# Antibody mutations against pyridoxamine 5'-phosphate oxidase

Target, pyridoxamine 5'-phosphate oxidase from Planctomycetota: MSLAKYFENVKGLGVLATSDAEGNVDIAVYSRPYIIDEKTIAFSMLEKLSYSNIQSNPRAAYMFVEDGPGYNGKRLHLTKTGEEKDPERIKEIKKQHTKTREPDEKVRHLIYFTVDKIRPLVGD

Starting antibody Fv, numbered sequentially along each chain: VH: DVQLVESGGGLVQPGGSRKLSCAASGFTFSDHFMHWVRQAPEKGLEWVAYILKDNSFAYYADTVKGRFTISRDNPKNTLFLQMTSLRSEDTAMYYCARLPLIILPGQQASAVWGAGTTVTVSS VL: DIQLTQSPASLAVSLGQRVTISCRASESVTNGPITFLQWYQQKPGQPPKLLIYAASNLASGVPARFSGSGSGTDFSLNIHPVEEDDIAMYFCQQSRGESMTFGGGTKLEIK

Predicted complex (target, then binder):
């Protein structure tokens, strides 16, 4: 199943791991990524610790735990490749998640990542 | 300089197996997705497979799915294509390639191709 | 798989003329503002060479007489003025889906 179909159809909890340049790690809850293609995803990030970390260390990991019994899900190993700054392009990409339009006034950044590796939730 | 060198081609009978290798040099191999593309005599290009930055996942053309396996040995800077159940329509020049997949605004893209290795499937 | 249809399959032109090669995709090869379409040149006996990426950007070292345009499902490669060095096959290629596909190719010859 493609990542696009997977994240469109599978419900669960997502966690993004980041670290600073010195290796101080952090984890945070992140909803499903925006799928750009099968090798590129994006997250909408507030100007908080995760965002700060990826400015100095582009490596990240996203763990997605599927709803239901068992240990099903995915771990994505990621590298930041860029940031989308054009408001109209951000709007176009965000159309993927029709129910994610919860308005707030906080500044958000759309950050692109390559999907370097795809691993099962449990396993090597 | 950046270079990809394929090997392992040759003549094989229908139903046979063959493993192609591609030696990479001049770049950090483990940082890149890698691809196999083939070209039958006097025909166009056909994408065969690509692999992520390790052996965790790969994508295949429908024409080879279930018969071919792409893999990599990152410490040895080597890409592989294991071919089984070969058919006459698999006869082609097989290229190892590093191809651009997505280019964000302001980014440059490049491609690297090897010279290819020929696989001939003949009864 | 997203199919790419190139036209024409072949053409012969005089030096200095303009060539336009068309590539049509069976479904969109864009996602928002991002375009997943490349053009490759393949000279006889050589591996392919990247000419254009993301529909309209010239790869390093490619002469400005090459240009690309299009969006969605319809794309074009333009060569003007055509030079003898341009005798080759030209392929479009998409990278949006799970698969990567190439167009059938266009053979350019000089009269």
């Amino acid at each position: 199943m493609s990542l696009a179909k997977y994240f469109e159809n599978v419900k669960g909890l997502g966690v993004l791991a980041t670290s600073d340049a010195e290796g101080n790690v952090d984890i945070a809850v992140y909803s499903r990524p925006y799928i750009i293609d099968e090798k590129t995803i994006a997250f909408s990030m507030l100007e908080k610790l995760s965002y700060s970390n990826i400015q100095s260390n582009p490596r990240a990991a996203y763990m997605f735990v599927e709803d239901g019994p068992g240990y099903n899900g995915k771990r994505l190993h990621l590298t930041k490749t860029g940031e989308e700054k054009d408001p109209e392009r951000i709007k176009e990409i965000k159309k993927q998640h029709t129910k994610t339009r919860e308005p707030d006034e906080k500044v958000r950044h759309l950050i692109y990542f390559t999907v370097d590796k795809i691993r099962p939730l449990v396993g090597d | 300089d950046v270079q990809l060198v394929e090997s392992g081609g040759g003549l094989v009978q229908p139903g046979g197996s063959r493993k192609l290798s591609c030696a990479a040099s001049g770049f950090t191999f483990s940082d890149h997705f890698m691809h196999w593309v083939r070209q039958a005599p006097e025909k166009g290009l056909e994408w065969v497979a690509y692999i992520l930055k390790d052996n965790s996942f790969a994508y295949y053309a429908d024409t080879v799915k279930g018969r071919f396996t792409i893999s990599r040995d990152n410490p040895k800077n080597t890409l592989f294509l294991q071919m089984t159940s070969l058919r006459s329509e698999d006869t082609a020049m097989y290229y190892c390639a590093r191809l651009p997949l997505i280019i964000l605004p302001g980014q440059q893209a490049s491609a690297v191709w090897g010279a290819g290795t020929t696989v001939t499937v003949s009864s | 798989d997203i199919q790419l249809t190139q036209s024409p399959a072949s053409l012969a032109v005089s030096l200095g003329q303009r060539v336009t090669i068309s590539c049509r995709a069976s479904e969109s090869v864009t996602n928002g503002p991002i375009t997943f379409l490349q053009w490759y040149q393949q000279k006889p006996g050589q591996p392919p060479k990247l000419l254009i990426y993301a529909a309209s950007n010239l790869a390093s070292g490619v002469p400005a007489r090459f240009s690309g345009s299009g969006s969605g499902t319809d794309f074009s490669l333009n060569i003007h003025p055509v030079e003898e060095d341009d005798i080759a096959m030209y392929f479009c290629q998409q990278s949006r889906g799970e698969s990567m596909t190439f167009g059938g190719g266009t053979k350019l010859e000089i009269k």

All structures and binding effects described here are computed judgments of a modelled interface, and none was measured.

1. The first round combined heavy-chain F33Y+K53R with light-chain F36Y. Heavy-chain F33 lay against target K39, heavy-chain K53 held target D116 through a salt bridge and a backbone hydrogen bond, and light-chain F36 rested on target I36 and D37. The combination was predicted to weaken binding, and no reliable pose emerged. Each substitution was conservative but added bulk, which a close fit may not have allowed.

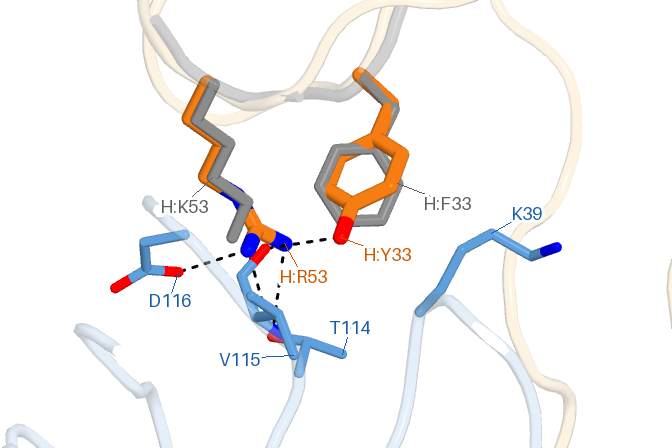
Heavy-chain K53R+F33Y beside target K39, T114, V115 and D116, with old side chains gray, new ones orange and target residues blue. Dashes in these pictures mark polar contacts in a single prediction; only those that persist from model to model count as bonds in the text.

2. Light-chain N31R replaced an asparagine in CDR-L1 that hydrogen-bonded to the backbone of target I35 and I36. This mutation was predicted to be damaging. The complex could no longer be modelled with confidence, plausibly because a long, charged arginine could not reproduce the short reach of an amide to the target backbone.

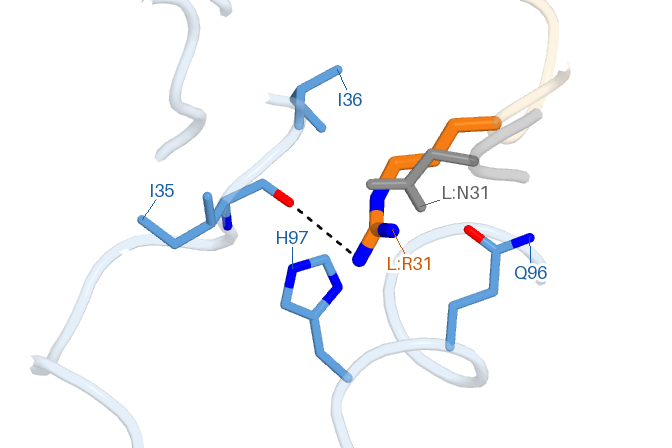
Light-chain N31R with target I35, I36, Q96 and H97.

3. Heavy-chain L101G+L104W was paired with light-chain E98S. Heavy-chain L101 touched target K39, and heavy-chain L104 covered target T81, G82 and Y112. Light-chain E98 met target E38 and hydrogen-bonded to the backbone of target S2. Weaker binding was predicted, with the antibody's placement uncertain. Lost packing from the shortened side chains or crowding by tryptophan could have been responsible.

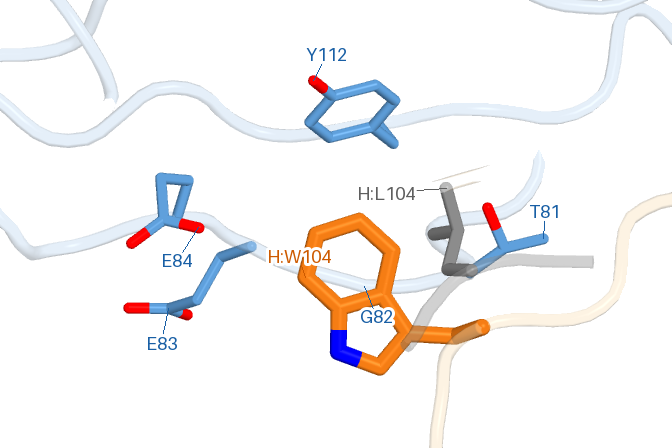
Heavy-chain L104W with target T81, G82, E83, E84 and Y112.

4. Heavy-chain D54W changed a CDR-H2 aspartate that lay against target K117. The prediction was for weaker binding, and it gave no dependable pose. A small acid is a natural neighbor for lysine, so the large, neutral indole probably suited this spot poorly in both size and charge.

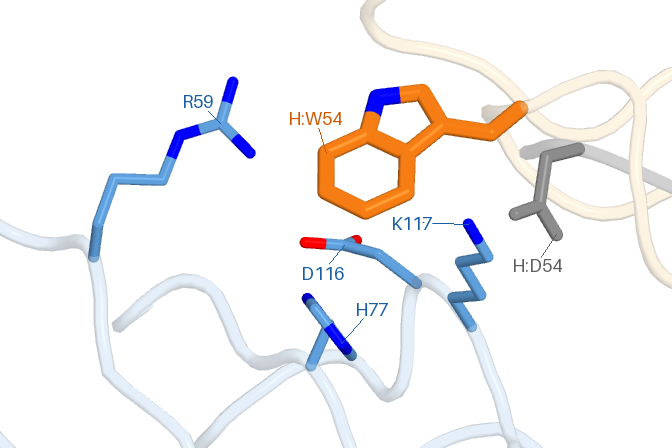
Heavy-chain D54W with target R59, H77, D116 and K117.

5. Heavy-chain S56A came with light-chain N31V+G32K. The serine hydrogen-bonded to the backbone of target I118, the asparagine did so to target I35 and I36, and the glycine only grazed target E92. The set was predicted to be damaging, so the starting antibody remained the best design so far. No trustworthy pose was obtained. Alanine and valine cannot form side-chain hydrogen bonds, which offered one possible explanation.

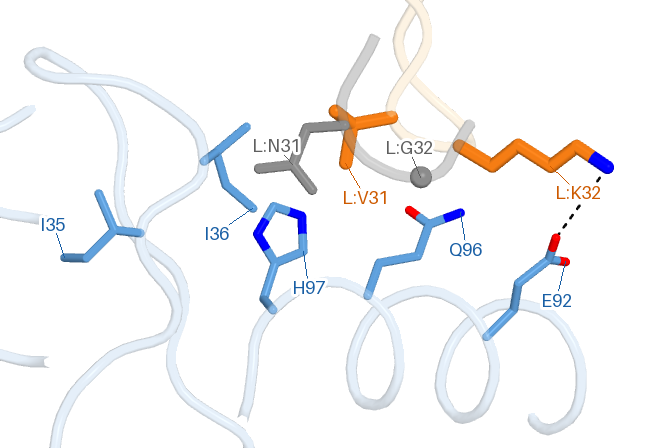
Light-chain N31V+G32K with target I35, I36, E92, Q96 and H97.

6. The next round tested heavy-chain D31E+F57Y+L104S. Of the original residues, D31 had no consistent target contact, F57 rested on target I118, and L104 covered target T81, G82 and Y112. These mutations were predicted to be highly advantageous and were carried forward. Heavy-chain E31 formed a salt bridge with target R59, presumably helped by its extra length, while heavy-chain Y57 stayed on target I118 and heavy-chain S104 kept only target Y112. Nearby, heavy-chain F33 gained target T114 and V115, and heavy-chain K53 hydrogen-bonded to target T114. Heavy-chain I102 left target T40, and light-chain S95 lost its hydrogen bond to target K39. The antibody appeared to have settled differently, though no single mutation could be credited.

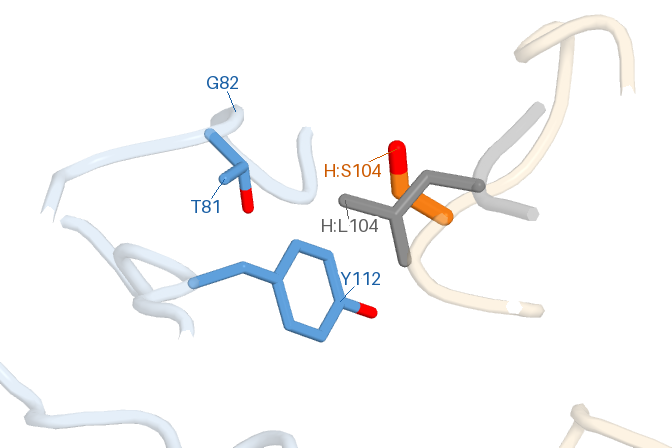
Heavy-chain L104S with target T81, G82 and Y112.

7. Heavy-chain Y50E was joined to light-chain P33E+I34M. The tyrosine lay against target K39, the proline against target R89 and I93, and the isoleucine against target Y112. Binding was predicted to weaken. The glutamates did form salt bridges, heavy-chain E50 with target K39 and light-chain E33 with target R89, and light-chain M34 met target I36. However, light-chain E33 sat near the like-charged target D86 and no longer reached target I93, while the heavy-chain contacts with target T114 and V115 disappeared. Repulsion and lost packing may have outweighed the new charge pairs.

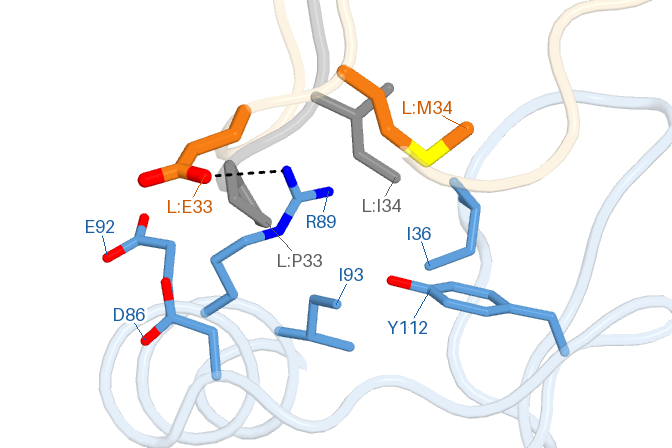
Light-chain P33E+I34M with target I36, D86, R89, E92, I93 and Y112.

8. Heavy-chain P105D altered a CDR-H3 proline that touched target R89. The mutation was predicted to strengthen binding, and the variant became the best design so far. Heavy-chain D105 lay against target T81 and formed a backbone-to-backbone hydrogen bond with it, while heavy-chain S104 left target Y112. Removing the proline ring frees a backbone NH and relaxes the loop, which may have helped it meet the target strand. The acid itself formed no salt bridge.

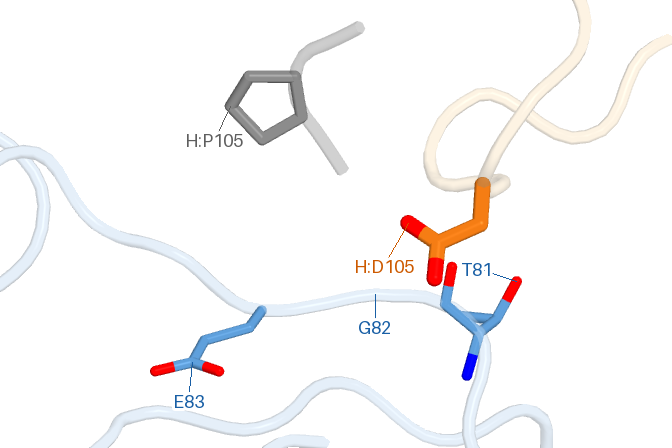
Heavy-chain P105D with target T81, G82 and E83, the two designs superposed.

9. Heavy-chain S56N was tested with light-chain P33A+I34L. The serine still bonded to the backbone of target I118. The proline now contacted target R89, E92 and I93, with a backbone hydrogen bond to R89, and the isoleucine touched target I36 and Y112. The trio was predicted to be severely damaging and yielded no credible pose. A looser, reshaped CDR-L1 or a poorly placed asparagine could each have contributed.

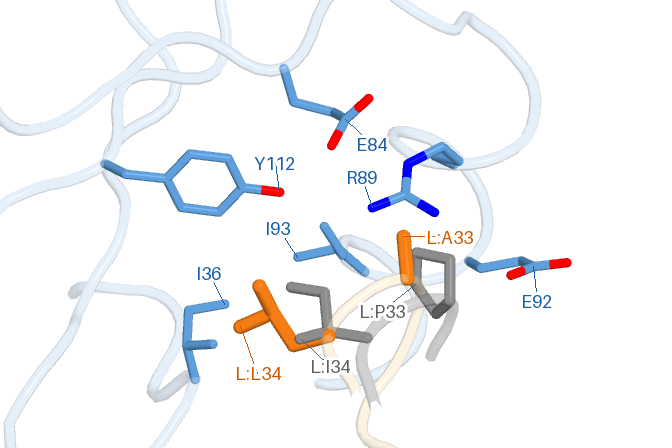
Light-chain P33A+I34L with target I36, E84, R89, E92, I93 and Y112, the two designs superposed.

10. Heavy-chain Y50F+Y59H+D105S changed residues that respectively leaned on target K39, hydrogen-bonded to target E38 and paired with the backbone of target T81. The result was a predicted weakening of binding. Heavy-chain F50 kept its contact, but heavy-chain H59 had no steady partner and heavy-chain S105 only brushed target R89, although heavy-chain S104 regained target Y112. The lost hydrogen bonds were a likely cost. Since serine also has a backbone NH, that group alone did not seem enough to secure target T81.

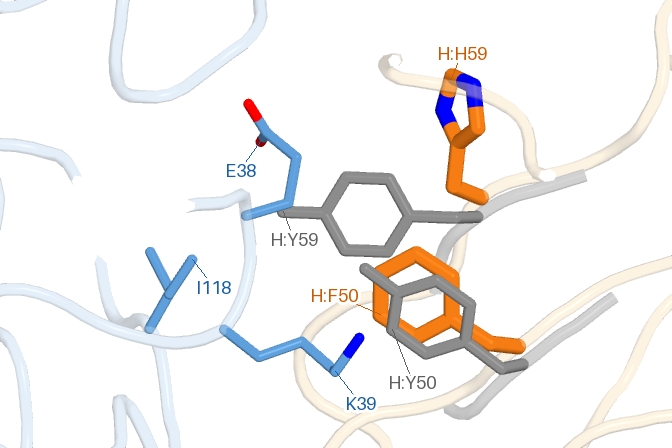
Heavy-chain Y50F+Y59H with target E38, K39 and I118.

11. Heavy-chain Y50K+L101P accompanied light-chain I34L. Both heavy-chain residues flanked target K39, and the isoleucine rested on target I36 and Y112. Binding was predicted to weaken sharply, and the pose became unreliable. Lysine facing lysine may have been repulsive, and proline may have distorted CDR-H3. Light-chain I34L had also appeared in round 9, but its own effect was not isolated.

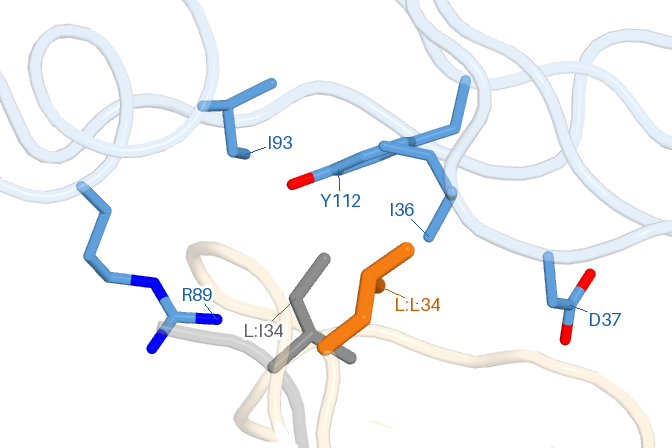
Light-chain I34L with target I36, D37, R89, I93 and Y112, the two designs superposed.

12. Light-chain P33V replaced only the proline seated against target R89, E92 and I93. It was predicted to be damaging. Valine touched just target R89, without the backbone hydrogen bond, and light-chain I34 lost target I36. Because valine is similarly small and nonpolar, proline's value probably lay in shaping the loop against this helix.

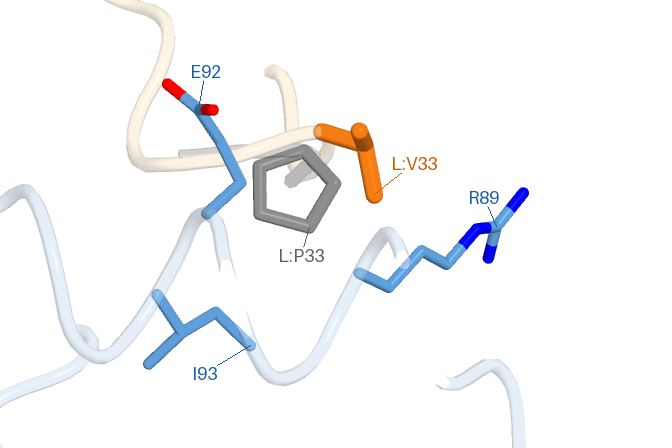
Light-chain P33V with target R89, E92 and I93.

13. Light-chain G32K+G97P+E98M changed glycines that skimmed target E92 and E38, respectively, and a glutamate that contacted target S2 and E38. Much weaker binding was predicted, with no well-defined placement of the antibody. The sparse glycine contacts did not explain this, but glycine permits backbone turns that other residues resist, so the loops may have been strained.

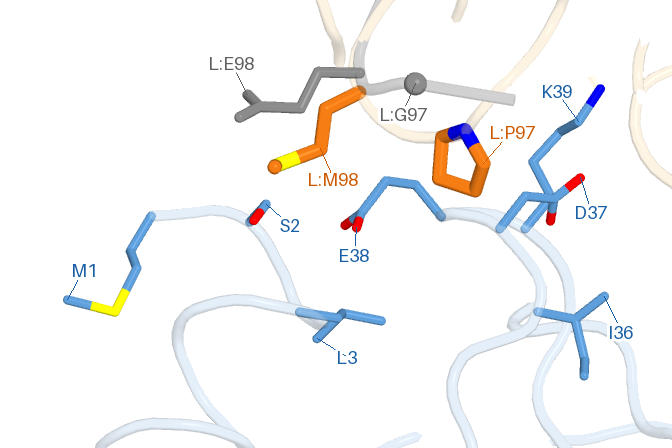
Light-chain E98M+G97P with target M1, S2, L3, I36, D37, E38 and K39, the two designs superposed.

14. Heavy-chain Y57E+D105G was combined with light-chain I34V. The tyrosine lay on target I118, the aspartate paired with target T81, and the isoleucine touched target I36 and Y112. The combination was predicted to weaken binding greatly. Heavy-chain E57 still reached target I118, but heavy-chain G105 only grazed target E84, and light-chain V34 hardly reached target I36. Heavy-chain S104 regained target Y112, while heavy-chain Y59 lost its hydrogen bond to target E38. Thinner nonpolar packing and the loss of the T81 pairing probably added up.

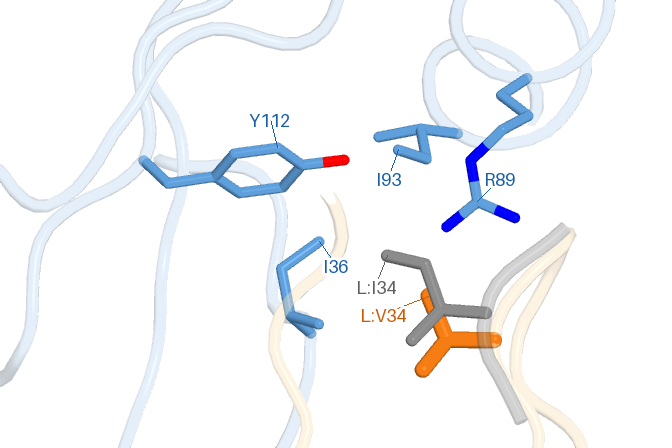
Light-chain I34V with target I36, R89, I93 and Y112.

The best design overall came from round 8 and carried heavy-chain D31E+F57Y+L104S+P105D, with the light chain unchanged. It had a confidently modelled interface and was predicted to bind far better than the starting antibody.

Final design: VH: DVQLVESGGGLVQPGGSRKLSCAASGFTFSEHFMHWVRQAPEKGLEWVAYILKDNSYAYYADTVKGRFTISRDNPKNTLFLQMTSLRSEDTAMYYCARLPLIISDGQQASAVWGAGTTVTVSS VL: DIQLTQSPASLAVSLGQRVTISCRASESVTNGPITFLQWYQQKPGQPPKLLIYAASNLASGVPARFSGSGSGTDFSLNIHPVEEDDIAMYFCQQSRGESMTFGGGTKLEIK

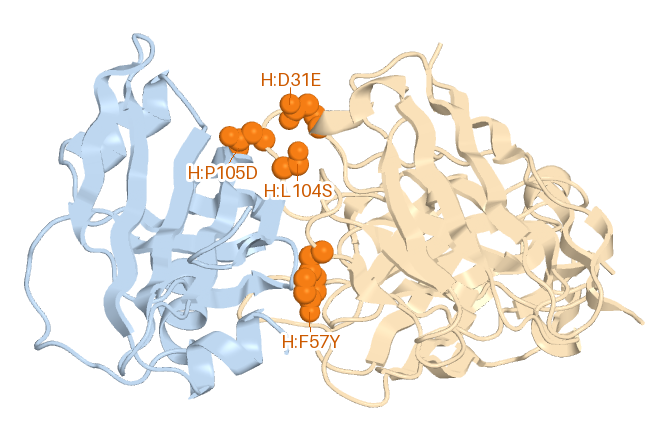
The whole final complex, with the target pale blue, the binder pale orange and side chains that differ from the start as orange spheres.

The predictions favored a binder that combined hydrogen bonds to the target backbone with close nonpolar packing. The backbone of target I35 and I36 was met by the amide of light-chain N31, target D116 by heavy-chain K53, target I118 by the hydroxyl of heavy-chain S56, and target T81 by the main chain of heavy-chain D105. Aromatic or aliphatic side chains at heavy-chain F33, Y50 and L101 surrounded target K39, while heavy-chain L52 and Y57 covered target I118. Heavy-chain I103 and light-chain I34 lay on target I36 and Y112, and the rigid light-chain P33 fitted the helix bearing target R89. The favored polar pairs were heavy-chain E31 with target R59, heavy-chain K53 with target D116, heavy-chain D54 with target K117, and heavy-chain Y59 with target E38.

Single mutations argued most directly against arginine at light-chain 31, valine at light-chain 33, tryptophan at heavy-chain 54 and a return to proline at heavy-chain 105. Less certainly, the combined mutations suggested avoiding charges at heavy-chain 50, replacement of the light-chain loop glycines, and salt bridges gained at the expense of packing.